The target is the death-on-curing protein from Pseudomonadota.

Target sequence: MGEVTEPVWIEAELALAIHDRQLAEHGGPIGVRDAAALESALGRPRNQWAYGESDLCALAAAYAYGVARNHPFTDGNKRTAWVLARLFLALNNVQVGFAPEDAIQMVLALASGSLGEGEVARWFKARLS

Starting antibody Fv (heavy chain HC and light chain LC, each numbered sequentially): VH: EVQLVESGGGLVQPGGSLRLSCAASEFTFSSYAMSWVRQAPGKGLEWVSVINNRGNTYYADSVKGRFTISRDNSKNTLYLQMNSLRAEDTGVYYCARVEKRNFAYWGQGTLVTVSS VL: DIQMTQSPSSLSASVGDRVTITCQASQDIISDLNWYQQKPGKAPKLLIFDARKLQTGVPSRFSASGSGTDFTFTISSLQPEDIATYYCHQYGTIPRTFGQGTRLEIK

The predicted pose of the binder on its target:
């Protein structure tokens, strides 16, 4: 009876809208570089949940990791990865607190490959409000 | 050590039904997703179905509508109800514990033969 | 579904030979790939996970590499006990899918 409710997922059109906003605010070439890579990135947390992952921070990390590492967009992948992860947590009633400098460092480490998906999940988990 | 023991395989005619069981021990069964993977004679591995630790179920297209995966956490047992069986369902059916990134623990399998 | 294509489908090699098997994913799966060994009449056994990490107890003659869509599995010096079928397996999307297998025989 006390089961975990299925999370609210981010759909492709919302991910595209967020990416468009990131480019409008920060510049960079528009467009989707690889539609299959975007589909894979957005499906990653759904797959993890389907196979038993219930930790919302782990699922948010899957969004960030998928976009930051699959590079589905021509530009703005790391900013979009960050915003999608935060949006997923917000849509699922999870509040996180962070200093902007800490967030920038985490996102850069993720994009460079020096920070793994599990480490991103722990980063969010350490900052739960 | 984790143990998974399948049973319930046998010979059945096309259109028939069969129920497979997988008895699990030496781990907290209710905490893990569980999967069925099958292998036709002389062929490769084919994922069939998964039931997660929350009870949500997912199926390969080839078995949707005909097979039902279920679990009884009080009995540490995974089930596969197979209806409307076809010749192409013939094979060894493995029970596997789902790890975050792989299938590390498998049973030894139970043979299902669908033949006239 | 992600299709996993292995090459070759079968091969024969002599004890001591270096054996290489490849696996190609139909879309980018980063490093979400495992390699399994299945000996005749037995359940599959995990050898390598996360594209290149060796499972505990697996001999060091087994190794693997790759990322994205192209992955390689290598046995550096084939032993008689390595007669098996080898499968790649992706876990990046649902359903988790297997390659068609590579049957390895000793000459």
């Amino acid at each position: 009876m006390g089961e975990v409710t299925e999370p609210v997922w981010i759909e492709a059109e919302l991910a595209l809208a967020i990416h468009d906003r990131q480019l409008a605010e920060h510049g960079g070439p528009i467009g989707v570089r690889d539609a299959a890579a975007l589909e894979s990135a957005l499906g990653r947390p759904r797959n993890q949940w389907a196979y038993g992952e219930s930790d919302l921070c782990a699922l948010a990390a899957a969004y960030a990791y998928g976009v930051a590492r699959n590079h589905p967009f021509t530009d703005g992948n790391k900013r979009t990865a960050w915003v999608l992860a935060r949006l997923f947590l917000a849509l699922n009633n999870v509040q996180v607190g962070f200093a902007p400098e800490d967030a920038i460092q985490m996102v850069l480490a993720l994009a460079s490959g020096s920070l793994g998906e599990g480490e991103v999940a722990r980063w969010f988990k350490a900052r739960l409000s | 050590e984790v143990q998974l023991v399948e049973s319930g395989g046998g010979l059945v005619q096309p259109g028939g039904s069969l129920r497979l069981s997988c008895a699990a021990s030496e781990f907290t069964f209710s905490s893990y997703a569980m999967s069925w993977v099958r292998q036709a004679p002389g062929k490769g591995l084919e994922w069939v179905s998964v039931i997660n630790n929350r009870g949500n179920t997912y199926y390969a297209d080839s078995v949707k509508g005909r097979f039902t995966i279920s679990r009884d956490n009080s009995k540490n047992t995974l089930y596969l109800q197979m209806n409307s069986l076809r010749a192409e369902d013939t094979g060894v059916y493995y029970c596997a514990r789902v790890e975050k990134r792989n299938f590390a623990y498998w049973g030894q399998g139970t043979l299902v033969t669908v033949s006239s | 579904d992600i299709q996993m294509t292995q090459s070759p489908s079968s091969l024969s090699a002599s004890v001591g030979d270096r054996v290489t098997i490849t696996c190609q994913a139909s879309q980018d799966i980063i490093s979400d790939l495992n390699w399994y060994q299945q000996k005749p009449g037995k359940a599959p056994k995990l050898l390598i996970f996360d594209a290149r990490k060796l499972q505990t107890g697996v001999p060091s003659r087994f190794s693997a590499s790759g990322s994205g869509t192209d992955f390689t599995f290598t046995i550096s010096s084939l032993q008689p006990e390595d007669i098996a079928t080898y499968y790649c397996h992706q876990y990046g999307t649902i359903p988790r899918t297997f390659g068609q297998g590579t049957r390895l025989e000793i000459k």

All structures and binding effects here are computed predictions, not measurements.

The first mutant is HC N53K, and computationally it binds less well than the starting design, our initial reference. HC N53, in CDR-H2, only grazes target G52. With lysine there, the model cannot place the antibody with confidence. A long, charged side chain may fit poorly beside this target loop, though there are no new contacts to check that against.

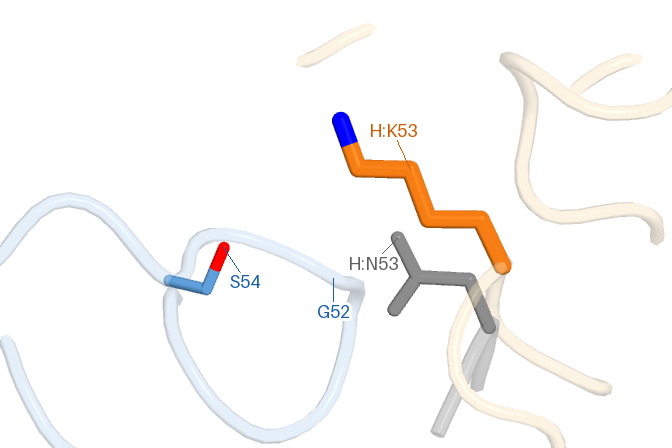
HC N53K near target G52 and S54, with the old side chain gray, the new one orange and target residues blue. Dashes in these pictures mark polar contacts in a single prediction; the text counts only contacts that most of the models share.

Next is HC R54Y/LC D32N. Predicted verdict: a large loss. HC R54 lies against target V4 and W49 and hydrogen-bonds to S54 and the backbones of W49 and E53. LC D32, in CDR-L1, forms a salt bridge with target R44. Tyrosine cannot reproduce arginine's hydrogen bonding, and asparagine lacks aspartate's charge, so either edit could be responsible. The mutant has no reliable docked structure.

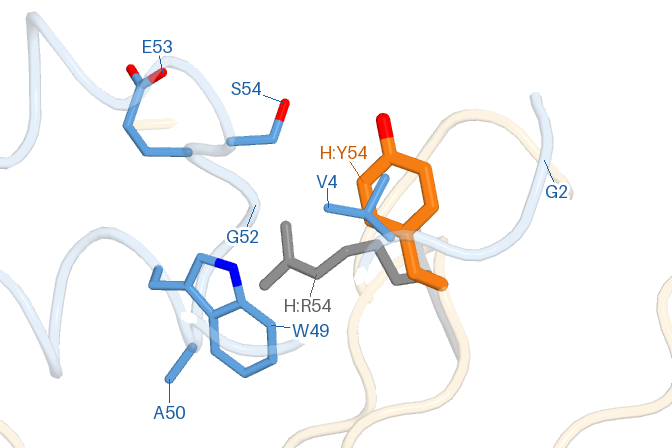
HC R54Y with target V4, W49, E53 and S54.

Against the reference, HC N53K/E99D ranks lower for predicted binding. HC E99, in CDR-H3, has no persistent target contact, and the binding mode again becomes uncertain. Since the lysine alone gives a similar result, shortening this acid apparently offers no rescue.

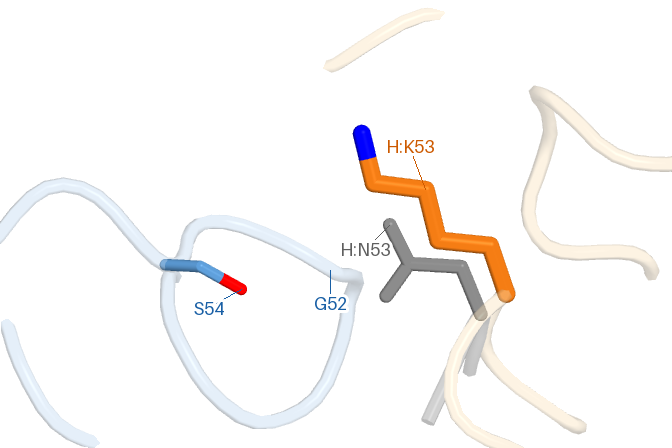
HC N53K beside target G52 and S54.

The predicted affinity of HC N56A/LC G92A exceeds that of the reference. HC A56 rests on target W49 as the asparagine did, and LC A92, in CDR-L3, keeps the backbone hydrogen bond to target N47. Nearby, LC R96 gains a hydrogen bond to N47, HC N52 switches its bond from the target's A50 backbone to W49's, and HC R54 loses its own bond to that backbone.

A methyl group suits a tryptophan's surface, and replacing glycine may steady a loop, but neither edit is tested alone. Both carry forward in the new reference.

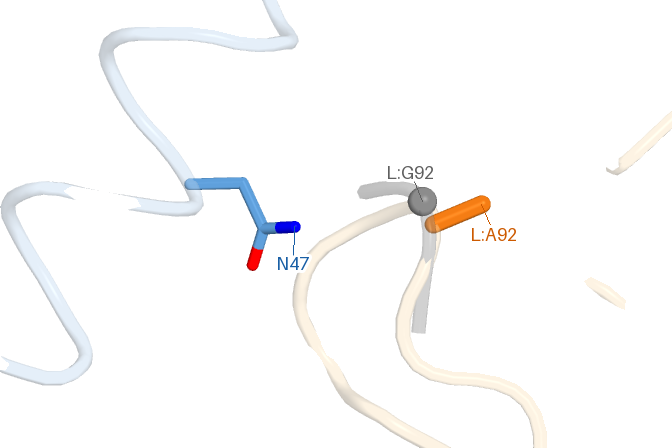
LC G92A next to target N47.

HC N53K now goes onto this updated reference, and in the model it binds far less well. The asparagine here sits against target G52, while the lysine mutant once more lacks a dependable pose. Packing against a glycine means approaching the backbone closely, which probably favors the shorter residue.

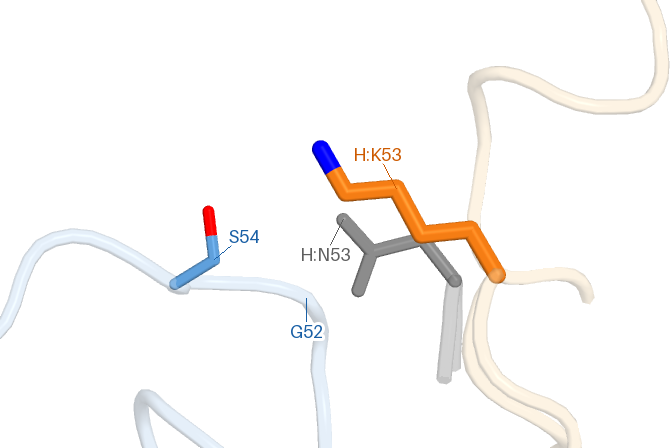
HC N53K with target G52 and S54.

For HC V50Y, the computed verdict is a large loss. This CDR-H2 valine packs against target Y51, and no convincing complex emerges with tyrosine in its place. My inference is that the added ring takes up room the target's own tyrosine needs.

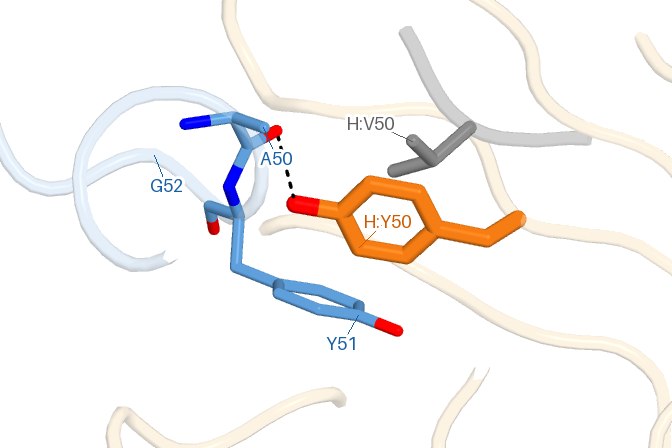
HC V50Y among target A50, Y51 and G52.

Compared with the reference, HC V50Y/R54N ranks far lower in predicted binding, again without a settled pose. Besides replacing the valine against target Y51, it shortens the arginine that reaches target V4 and W49. HC V50Y is damaging enough alone that we learn little about the asparagine.

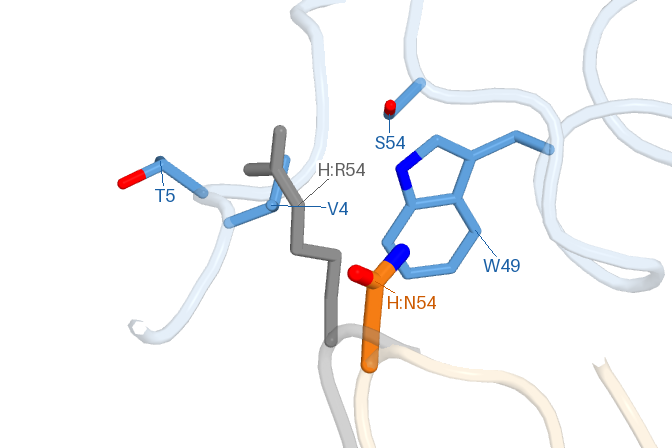
HC R54N with target V4, T5, W49 and S54.

With HC Y58M, the expected affinity trails the reference by a wide margin. The tyrosine, also in CDR-H2, covers target A50, whereas the methionine mutant cannot be docked reliably. Methionine is hydrophobic but flexible, so a flat, rigid surface may be what counts here.

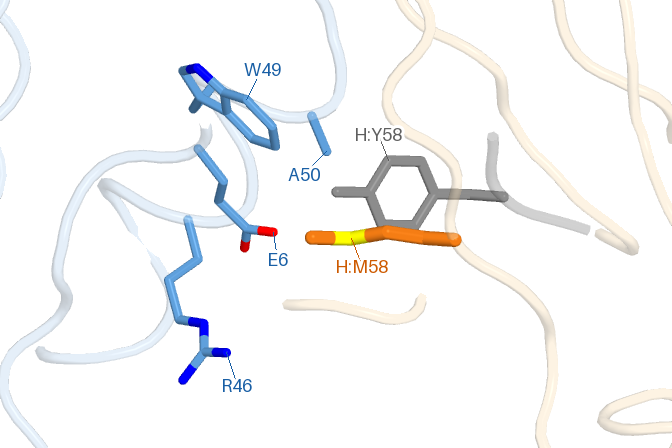
HC Y58M near target R46, W49 and A50.

Computationally, LC I30L binds more favorably than the reference. In the reference, this CDR-L1 isoleucine packs against target R69, while leucine reaches Y65, R69 and N70. Elsewhere, HC K100 picks up packing against target E53. Leucine is the same size but branches farther from the backbone, which seems to spread it better across this helical patch. The edit is kept.

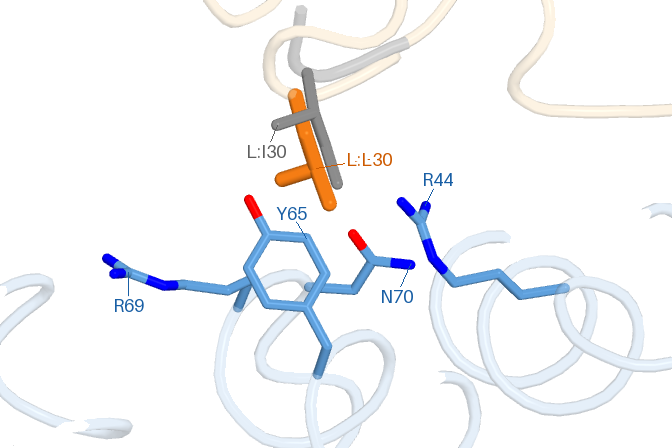
LC I30L against target Y65, R69 and N70, with R44 nearby.

Then comes HC N52T/LC I94F. Predicted verdict: a large loss, with no trustworthy pose. HC N52 hydrogen-bonds to the target's W49 backbone and touches A50, and LC I94, in CDR-L3, packs against target Y51. Threonine may be too short for that bond, and phenylalanine may crowd Y51. This pair cannot separate the two explanations.

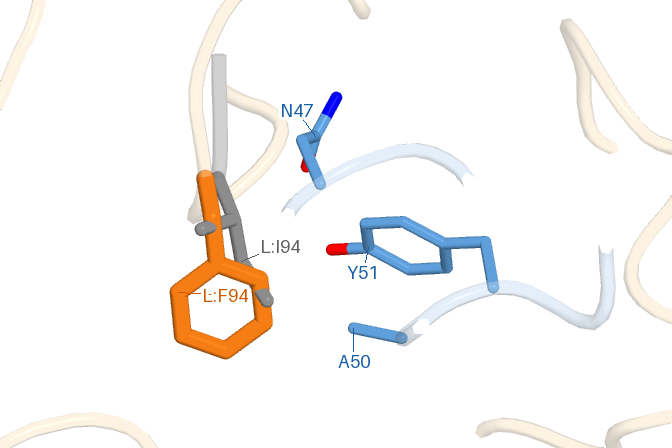
LC I94F with target N47, A50 and Y51.

Set beside the reference, LC T93E/R96K ranks lower for modelled binding. LC position 93 only brushes target N47 with either side chain. At LC 96, lysine still packs on target Y51 but loses arginine's hydrogen bond to N47. The bond from HC W47 to target Y51 also goes, as does the packing of HC K100 on E53 and LC L30 on R69. I suspect the lysine, since arginine's broad guanidinium group is better suited to packing and hydrogen bonding at once.

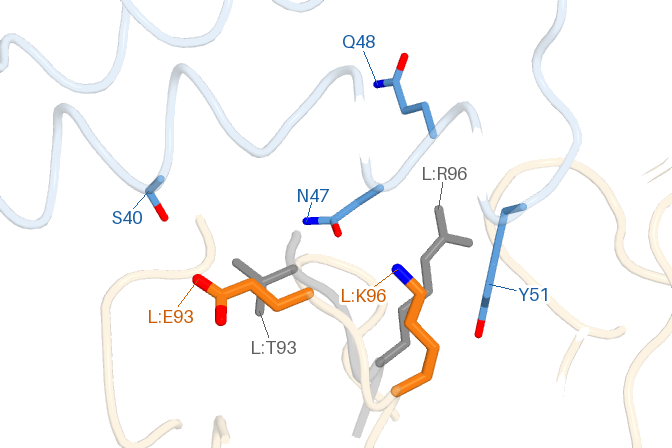
LC R96K and T93E with target N47, Q48 and Y51.

The computed affinity of LC K53S/P95A far exceeds that of the reference. Neither LC 53 in CDR-L2 nor LC 95 in CDR-L3 makes steady target contact, before or after. The one gain is a backbone hydrogen bond between LC I94 and target Y51. Removing the neighboring proline might let the loop adjust, but the contacts hardly explain so large an effect, and neither edit is isolated. Both join the reference.

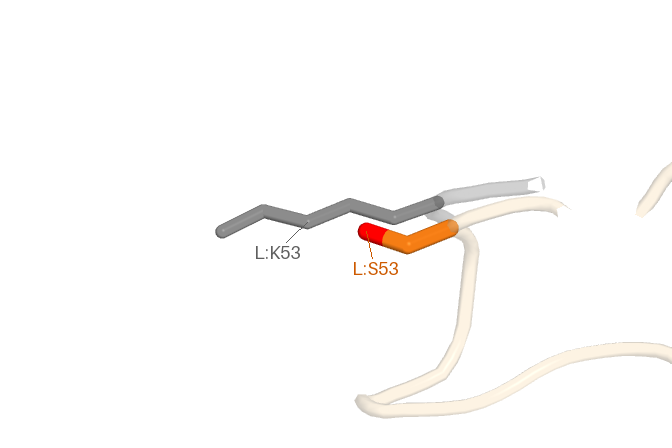
LC K53S, with no target residue close enough to draw.

In the calculations, HC Y58L/LC Y91F binds less well than the reference. HC Y58 now covers both target W49 and A50, and leucine retains only A50. LC F91 keeps the backbone hydrogen bond to target N47, and LC T93 adds another. However, HC N53 comes away from target G52, and LC I94 stops packing on A50 and Y51. Losing the ring at HC 58 would fit the methionine result, though the missing LC 91 hydroxyl could also matter.

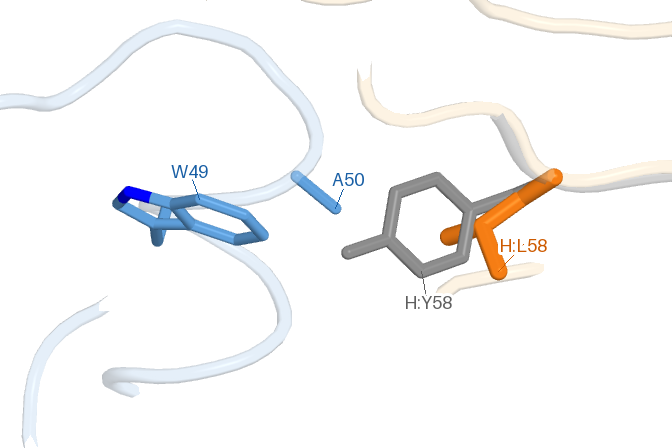
HC Y58L beside target W49 and A50.

LC T93E is scored on its own. Predicted verdict: neutral, so the reference stays. Glutamate, like threonine, makes only glancing contact with target N47, and LC L30 loses its packing on target N70 at no evident cost. This points toward LC R96K as the cause of the earlier pair's loss, although the background has changed since.

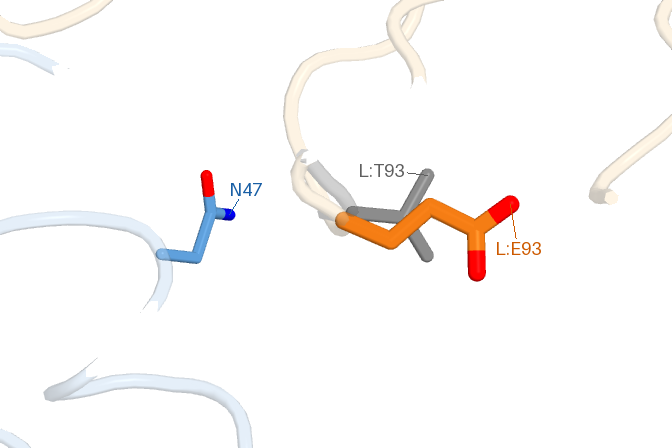
LC T93E near target N47.

Against the reference, HC R54K/Y58H ranks about equally for predicted binding and is not adopted. Lysine lies on target W49 as arginine does, consistent with a long aliphatic stem providing the contact. Histidine keeps target A50 but loses W49, and HC N53 loses target G52. Leucine also gave up those contacts, so they do not explain the different outcome. Histidine's flat ring may be the difference, but the accompanying edits leave that open.

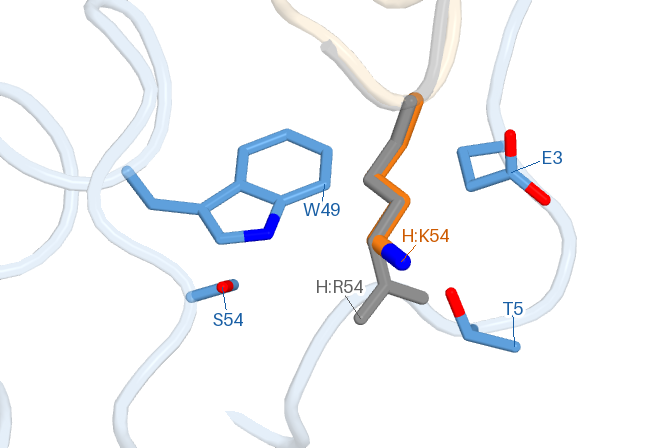
HC R54K with target E3, T5, W49 and S54.

The best design overall carries HC N56A and LC I30L/K53S/G92A/P95A. It has a confidently modelled interface and is predicted to bind far better than the start.

Final sequence: VH: EVQLVESGGGLVQPGGSLRLSCAASEFTFSSYAMSWVRQAPGKGLEWVSVINNRGATYYADSVKGRFTISRDNSKNTLYLQMNSLRAEDTGVYYCARVEKRNFAYWGQGTLVTVSS VL: DIQMTQSPSSLSASVGDRVTITCQASQDILSDLNWYQQKPGKAPKLLIFDARSLQTGVPSRFSASGSGTDFTFTISSLQPEDIATYYCHQYATIARTFGQGTRLEIK

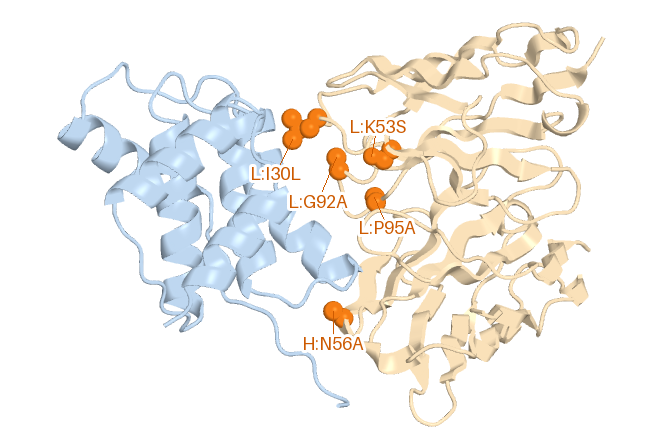
The final complex, with the target pale blue, the binder pale orange and side chains that differ from the start as orange spheres.

The predictions favor a binder built around the target's N47 to E53 stretch, especially Y51. That ring is surrounded by HC A33, W47, V50, V98 and F103 and LC I94 and R96, with hydrogen bonds from HC W47 and the LC I94 backbone. Keep aliphatic residues at HC 50 and LC 94. Tyrosine at the former is strongly disfavored, and phenylalanine at the latter is suspect.

Target N47 takes hydrogen bonds from the LC 91 and 92 backbones and from LC R96, where arginine looks preferable to lysine. Along target W49, A50 and G52, the models favor compact asparagines at HC 52 and 53, arginine or perhaps lysine at HC 54, alanine at HC 56 and an aromatic ring at HC 58. Avoid lysine at HC 53 and methionine at HC 58.

Farther out, leucine at LC 30 suits target Y65, R69 and N70. Salt bridges join LC D32 to target R44, HC K100 to E53 and HC R101 to E117, although HC R101 also sits near the like charge of R44. None of these bridges is tested alone, so preserving them is the cautious choice. LC 93 tolerates glutamate, while the noncontacting pair LC S53 and A95 is best kept together, since it brings the largest predicted gain.